User: A glutamate on one helix of my target, a DUF4936 domain-containing protein, faces a loop of my nanobody. What surrounds it?

The target: MTSTPVLGLYIYYRLRADLDADIAHASVRAMQAALERATGIAGRLLQRADDASTWMEIYEGVTEHAAFMHALERETAAHQLADVLASGSVRHLECFMEKR

The starting nanobody: AVQLQASGGGFVQPGGSLRLSCAASGFIFSYFSMGWFRQAPGKEREFVSAISWLEGTTYYADSVKGRFTISRDNSKNTVYLQMNSLRAEDTATYYCAATFWADLGLRTKEQYEYWGQGTQVTVSS

Structure prediction before any mutation:
């Protein structure tokens, strides 16, 4: 009888200009693959249509909230994703749940 | 609407104590890490302390370690900052902030999505 909200997590950031975008792409996809192995949640990776240096990671269908966040933060650090960011940029996170 | 309301500031002599409170509404408080930042006139907003929503891990700026204690009460949707042994350099507007990140980047003001309006702390003889 327990209802657990299903969350969507939307993470966006700007890439440093002095790094090959293909290298950043490989690093993010490697992190997403490790995260999927740990959690079963497949991530998506999008590029902002009017700004090629702004990317968004999408993780949806999240029901094990604490476990997912633990894995996400662990894999983000393990793959050194802070190192692909533009100076002054951070991994911004917005969390949504289904509107009912 | 998300609201963070900081309170408890005031005037205090050096060596004194104050307890700041930040009451939160408009989000599920137990899934947000909370941080305190401060800004003195003419200076950038700087990190003071943070507390993780996941395991309750606490973080402190070196300048406040041993003097300030952060805590949270999820039943009251409130984060607190107990400030002891206050010094003139602690004078600032103190802001509370919230982020869904559990532990990542909690010392960095840009990681926080929601911000309160702040409360003034003045330490002067």
């Amino acid at each position: 009888m327990t209802s657990t909200p299903v969350l969507g997590l939307y993470i966006y950031y700007r890439l440093r200009a002095d790094l090959d975008a293909d290298i950043a792409h490989a690093s993010v996809r490697a992190m997403q693959a490790a995260l999927e192995r740990a959690t079963g949640i497949a991530g998506r990776l999008l590029q902002r249509a009017d700004d090629a240096s702004t990317w968004m990671e999408i993780y949806e269908g999240v029901t094990e909230h604490a476990a997912f966040m633990h894995a996400l933060e662990r894999e983000t650090a393990a793959h050194q994703l802070a190192d692909v960011l533009a100076s002054g940029s951070v991994r911004h996170l917005e969390c949504f749940m289904e509107k009912r | 609407a998300v609201q963070l309301q900081a309170s408890g500031g005031g005037f205090v002599q050096p060596g004194g104590s104050l307890r700041l409170s930040c009451a939160a509404s408009g989000f599920i408080f137990s899934y947000f890490s909370m941080g305190w930042f401060r800004q003195a006139p003419g200076k950038e907003r700087e990190f003071v302390s943070a507390i993780s929503w996941l395991e309750g891990t606490t973080y402190y700026a070196d300048s406040v370690k041993g003097r300030f204690t952060i805590s949270r009460d999820n039943s009251k949707n409130t984060v607190y900052l107990q400030m002891n042994s206050l010094r003139a350099e602690d004078t600032a507007t103190y802001y509370c902030a919230a982020t869904f990140w559990a532990d990542l980047g909690l010392r960095t003001k840009e990681q926080y999505e929601y911000w309160g309006q702040g409360t003034q702390v003045t330490v002067s003889s």

Reply: That is target E73, which hydrogen-bonds to the backbone of binder A102, D103 and L104 in CDR3, numbering sequentially along each chain. Beside it, binder F100 and W101 lie between the target's helix and strands. CDR1 and CDR2 meet the helix around target H65 to H70, while binder E110 and Q111 rest against target V90. All structures and outcomes here are model predictions, so experiments might show something different.

User: Is binding impaired by Y31H with L54G?

Reply: Yes, it is predicted to be severely impaired. In the starting design, binder Y31 hydrogen-bonds to target H65, and binder L54 lies against target A66 and H70. The variant cannot be placed reliably. Glycine has no side chain to cover that stretch of helix, but either replacement could be responsible.

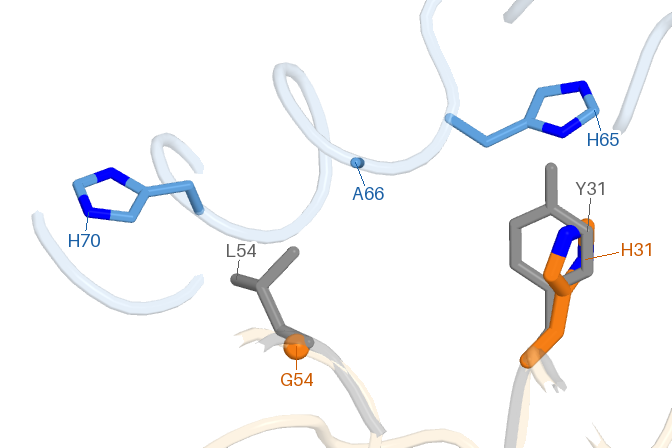
Y31H and L54G are overlaid on the starting pose near target H65, A66 and H70, with old side chains gray, new ones orange and target residues blue. Each close-up shows one of several predicted models, with close polar atoms joined by dashes; a bond that most other predictions lack is treated as absent in the text.

User: Is binding to the target enhanced by the A102H, D103R variant?

Reply: No, predicted binding is greatly diminished, and no dependable pose emerges. Arginine near target E73 sounds attractive, but both original residues bond to that glutamate through their backbone. Larger side chains may disturb the loop shape that allows this.

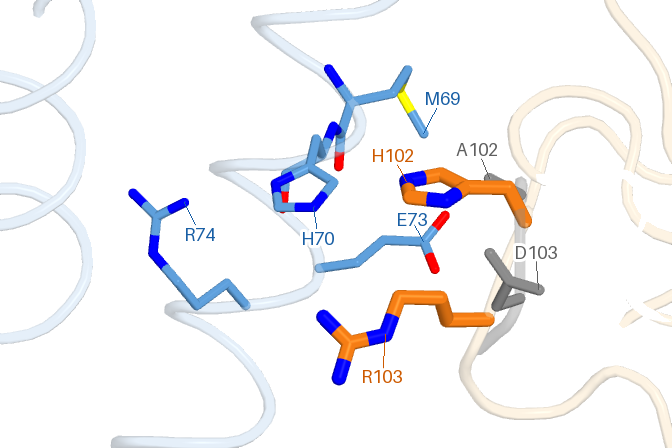
A102H and D103R are overlaid on the starting pose beside target M69, H70, E73 and R74.

User: Is E110A an improvement over the current lead?

Reply: No, it is predicted to be on par. Alanine touches target V90 as the glutamate does, suggesting that this contact needs neither charge nor length. The starting design remains the current lead.

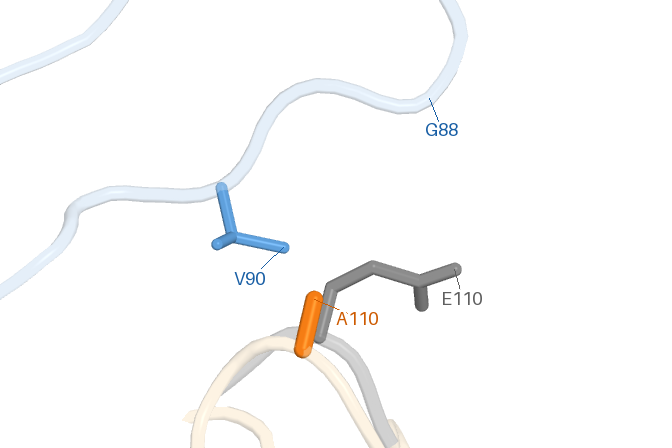
E110A is shown with target G88 and V90.

User: Is this binder improved by W101K?

Reply: It appears not; modelled binding worsens sharply. Binder W101 nestles among target I11, M69, L72, E73, R91 and L93 and hydrogen-bonds to the backbone of R91. The lysine variant has no trustworthy pose. A flexible, charged chain is probably a poor substitute for a broad ring in this largely hydrophobic pocket.

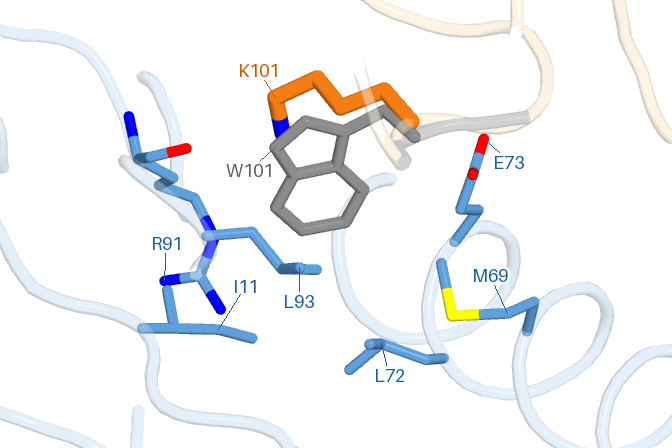
W101K is overlaid on the starting pose among target I11, M69, L72, E73, R91 and L93.

User: If D103A were made, would binding suffer?

Reply: Yes, it is expected to suffer badly. Binder D103 puts a negative charge near target E73, so removing it might seem helpful, yet the alanine variant cannot be positioned with confidence. The contacts don't explain this result.

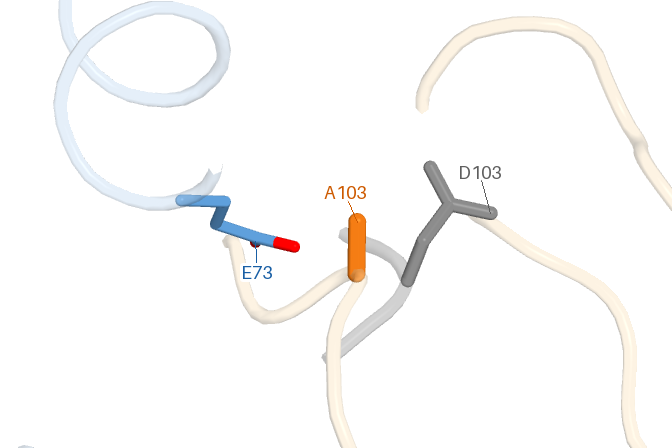
D103A is overlaid on the starting pose next to target E73.

User: Would the binder bind better or worse after Y31F and T108V?

Reply: Neither, predicted binding is similar. Binder F31 loses the hydrogen bond to target H65 but still leans on it and reaches target L7. Binder position 108 only grazes target V90 either way. Elsewhere, binder I28 gains contact with target M97, while binder F100 loses target L9 and M69. The tyrosine hydroxyl looks dispensable, though neither replacement is kept.

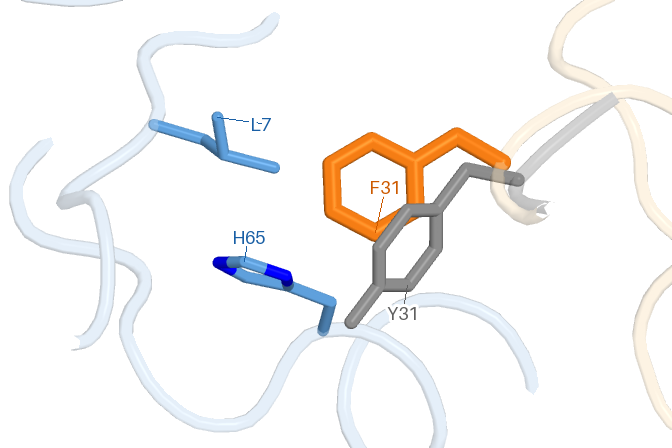
Y31F is shown with target L7 and H65.

User: Is binding impaired by E113R?

Reply: Yes, heavily, according to the prediction. Binder E113 only brushes target L93 and E94, and the variant has no reliable pose, so contacts offer little explanation. Reversing the charge might unsettle CDR3 itself.

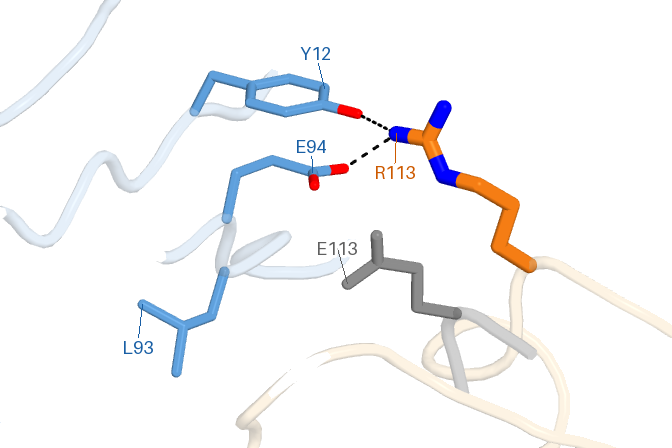
E113R is shown with target Y12, L93 and E94.

User: Is binding enhanced by the E55G variant?

Reply: No, computed binding is much diminished. Binder E55 has no consistent target contact in the current lead, and the variant's placement is uncertain. Glycine may make CDR2 too flexible to hold neighbouring W53 and L54 against the helix.

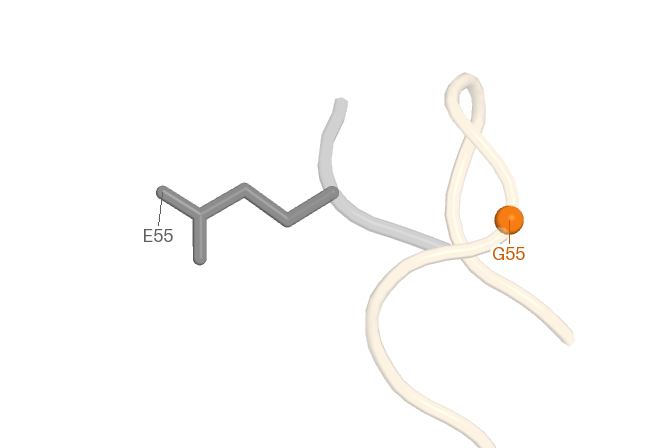
E55G is overlaid on the starting pose, with no target residue close enough to draw.

User: Is Y31Q with W53F an improvement over the current lead?

Reply: No, the prediction is a large setback, without a dependable pose. Binder W53 covers target A66 and M69, which a smaller ring may do less well, and glutamine removes the aromatic surface facing target H65. This step cannot separate the two effects.

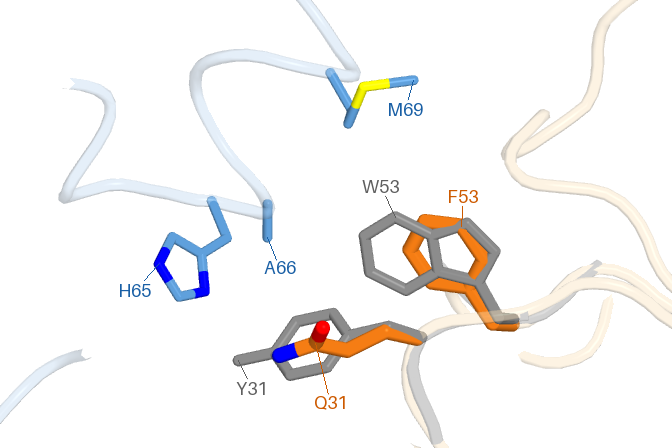
W53F and Y31Q are overlaid on the starting pose near target H65, A66 and M69.

User: Is this binder improved by Y31L and F100M?

Reply: It appears not; predicted binding hardly changes. Binder L31 still touches target H65, without the hydrogen bond. Binder F100 meets target L7, L9, M69, L93 and C95, whereas methionine keeps only C95. Binder Q111 gains a hydrogen bond to the backbone of target R91, and binder L54 loses target A66. The phenylalanine's reach may matter less than it seems to. The current lead stays.

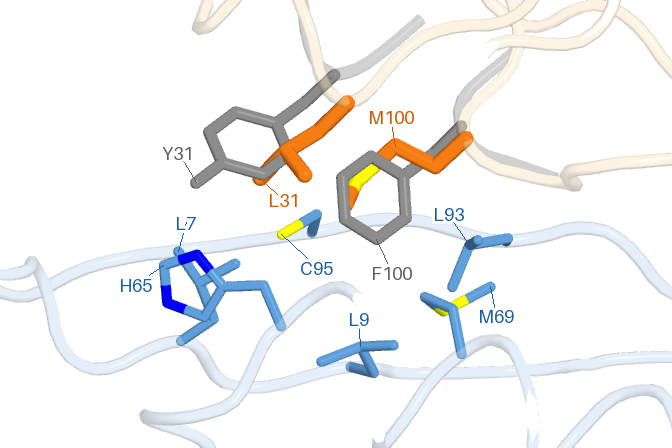
F100M and Y31L are shown with target L7, L9, H65, M69, L93 and C95.

User: If I28P and Y31R were made, would binding suffer?

Reply: Yes, modelled binding suffers greatly, leaving no credible pose. Binder I28 only skims target M97, but proline could reshape CDR1, and arginine brings a charge to where tyrosine rests on target H65. Either or both could be the cause.

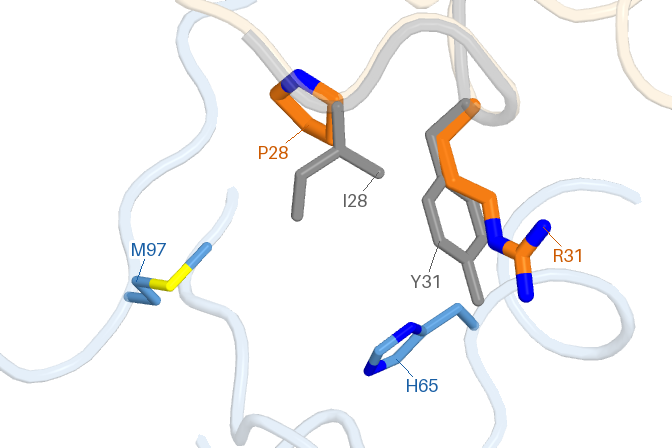
Y31R and I28P are overlaid on the starting pose near target H65 and M97.

User: Would the binder bind better or worse after L54T?

Reply: Better, in the prediction. Threonine keeps leucine's contacts with target A66 and H70 and adds a hydrogen bond to H70, so a short polar side chain seems to suit that histidine. Binder I28, W53 and E55 also gain contacts with target M97, H65 and H70, respectively. This variant becomes the current lead.

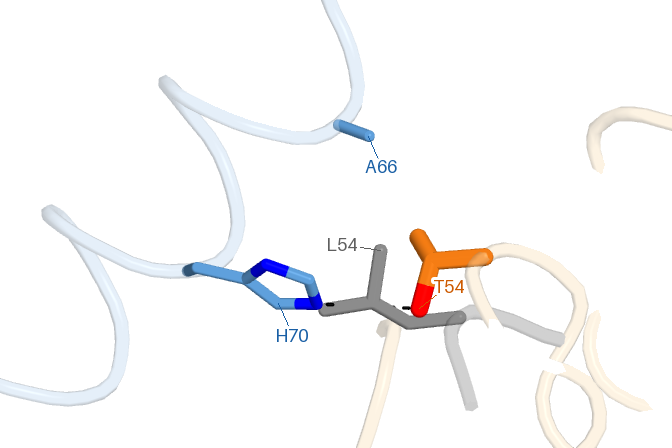
L54T is shown with target A66 and H70.

User: Is binding impaired by F100A?

Reply: Not at all; it is predicted to be enhanced. In the lead carrying T54, binder F100 touches only target L93 and C95, and alanine retains L93. Losing a contact doesn't explain a gain, though less bulk may let CDR3 settle more comfortably. The current lead now carries L54T and F100A.

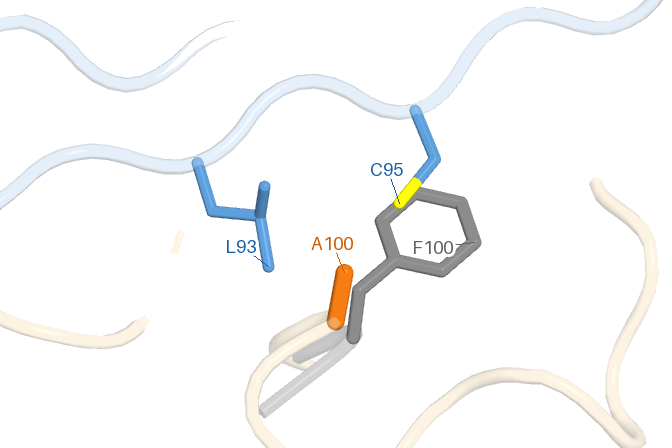
F100A is shown with target L93 and C95.

User: Is binding enhanced by Y31L as a single replacement?

Reply: No, computed binding is essentially unaltered. Leucine gives up both the packing and the hydrogen bond with target H65 and touches target L7 instead. A hydrophobic contact apparently compensates, but the replacement is not carried forward.

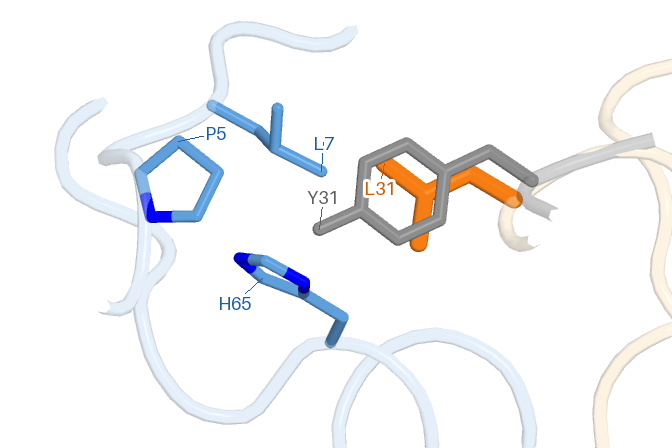
Y31L is shown with target P5, L7 and H65.

User: Is E110I an improvement over the current lead?

Reply: No, it is a predicted step backward. Isoleucine touches target V90, just as glutamate and alanine do, so the contacts don't account for the difference. Its branching close to the backbone may fit this part of CDR3 less well.

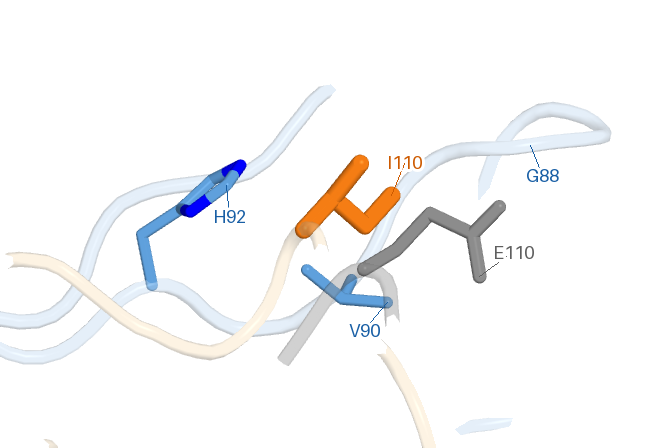
E110I is shown with target G88, V90 and H92.

User: Is this binder improved by Y31T with W101L?

Reply: It appears not; predicted binding worsens drastically, and the pose is unresolved. Leucine is hydrophobic, but it is smaller than tryptophan and lacks a ring NH to offer the backbone of target R91. That reading agrees with W101K, although losing the tyrosine beside target H65 may contribute.

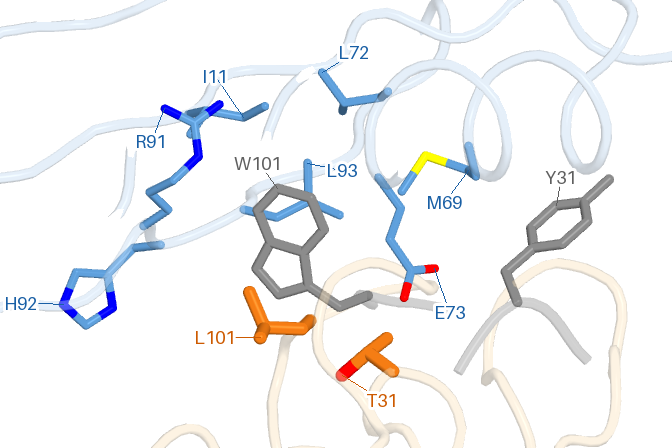
W101L and Y31T are overlaid on the earlier design's pose, with target I11, M69, L72, E73, R91, H92 and L93.

User: If Y31I and D103H were made, would binding suffer?

Reply: No, it is actually expected to improve. Binder H103 keeps the backbone hydrogen bond to target E73 without aspartate's like charge, while binder I31 only grazes target L7 and H65. Binder E55 gains a hydrogen bond to target H70, and binder Q111 gains one to the backbone of target R91. Reduced repulsion may help, but D103A suggests that removing the charge is not enough, and neither replacement can be credited alone. Both join the current lead.

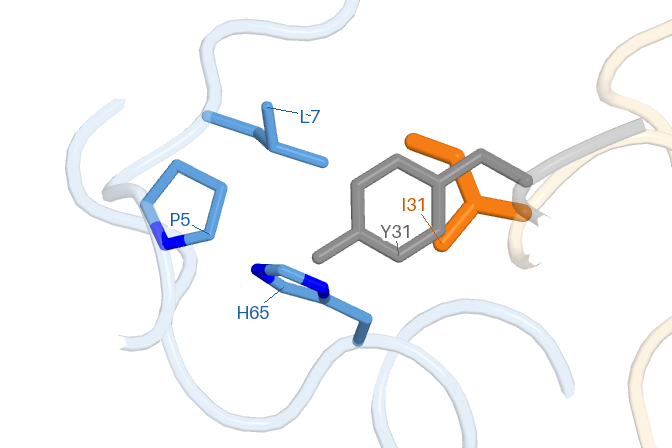
Y31I is shown with target P5, L7 and H65.

User: Would the binder bind better or worse after H103R?

Reply: Worse, the model suggests. Arginine keeps the backbone bond to target E73 and adds contact with target H70. Binder T54 also regains a hydrogen bond to H70, and binder L104 reaches target R91. These additions leave the decline unexplained, but an opposite charge near E73 is evidently no guarantee of improvement. Histidine stays.

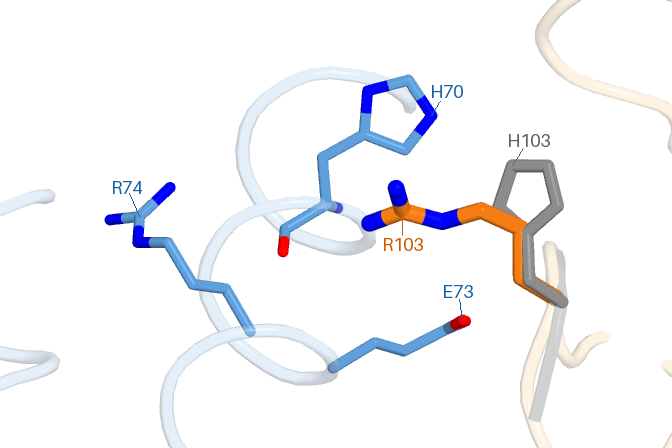
H103R is shown with target H70, E73 and R74.

User: Which design comes out best overall?

Reply: The one carrying Y31I, L54T, F100A and D103H. It is predicted to bind far better than the start, with moderate confidence in its modelled interface.

Its sequence: AVQLQASGGGFVQPGGSLRLSCAASGFIFSIFSMGWFRQAPGKEREFVSAISWTEGTTYYADSVKGRFTISRDNSKNTVYLQMNSLRAEDTATYYCAATAWAHLGLRTKEQYEYWGQGTQVTVSS

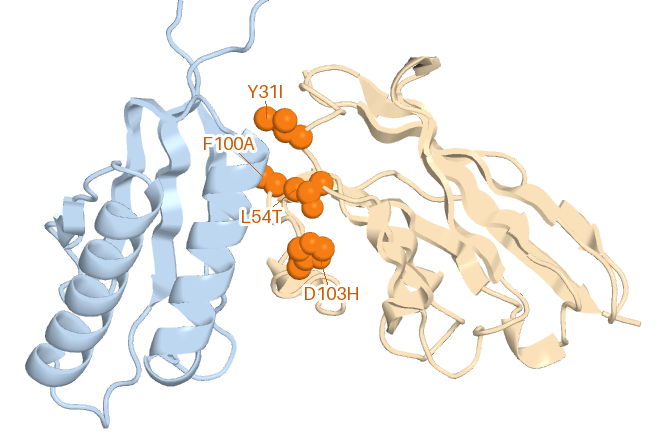
The whole final complex is shown with the target pale blue, the binder pale orange and the side chains that differ from the start as orange spheres.

User: What does this target want from a binder?

Reply: The predictions favor tryptophan at binder position 101, filling the pocket between helix and strands and bonding to the backbone of target R91. Next to it, the backbone of binder residues 102 to 104 should face target E73. Alanine is preferred to phenylalanine at binder position 100, and histidine to arginine at 103.

Along the helix, they favor keeping binder W53 over target H65, A66 and M69, with a small polar threonine at 54 and glutamate at 55 beside target H70. Binder position 31 accepts aromatic or aliphatic side chains; the more polar replacements there fare poorly, though always alongside another change. Binder E110 and Q111 cover target V90, with the glutamine also bonding to the backbone of target R91.

On the binder, the predictions argue against replacing W101, and against glycine at 55, alanine at 103, isoleucine at 110 and arginine at 113. They also favor caution with loop residues that hardly touch the target, since these may support the ones that do.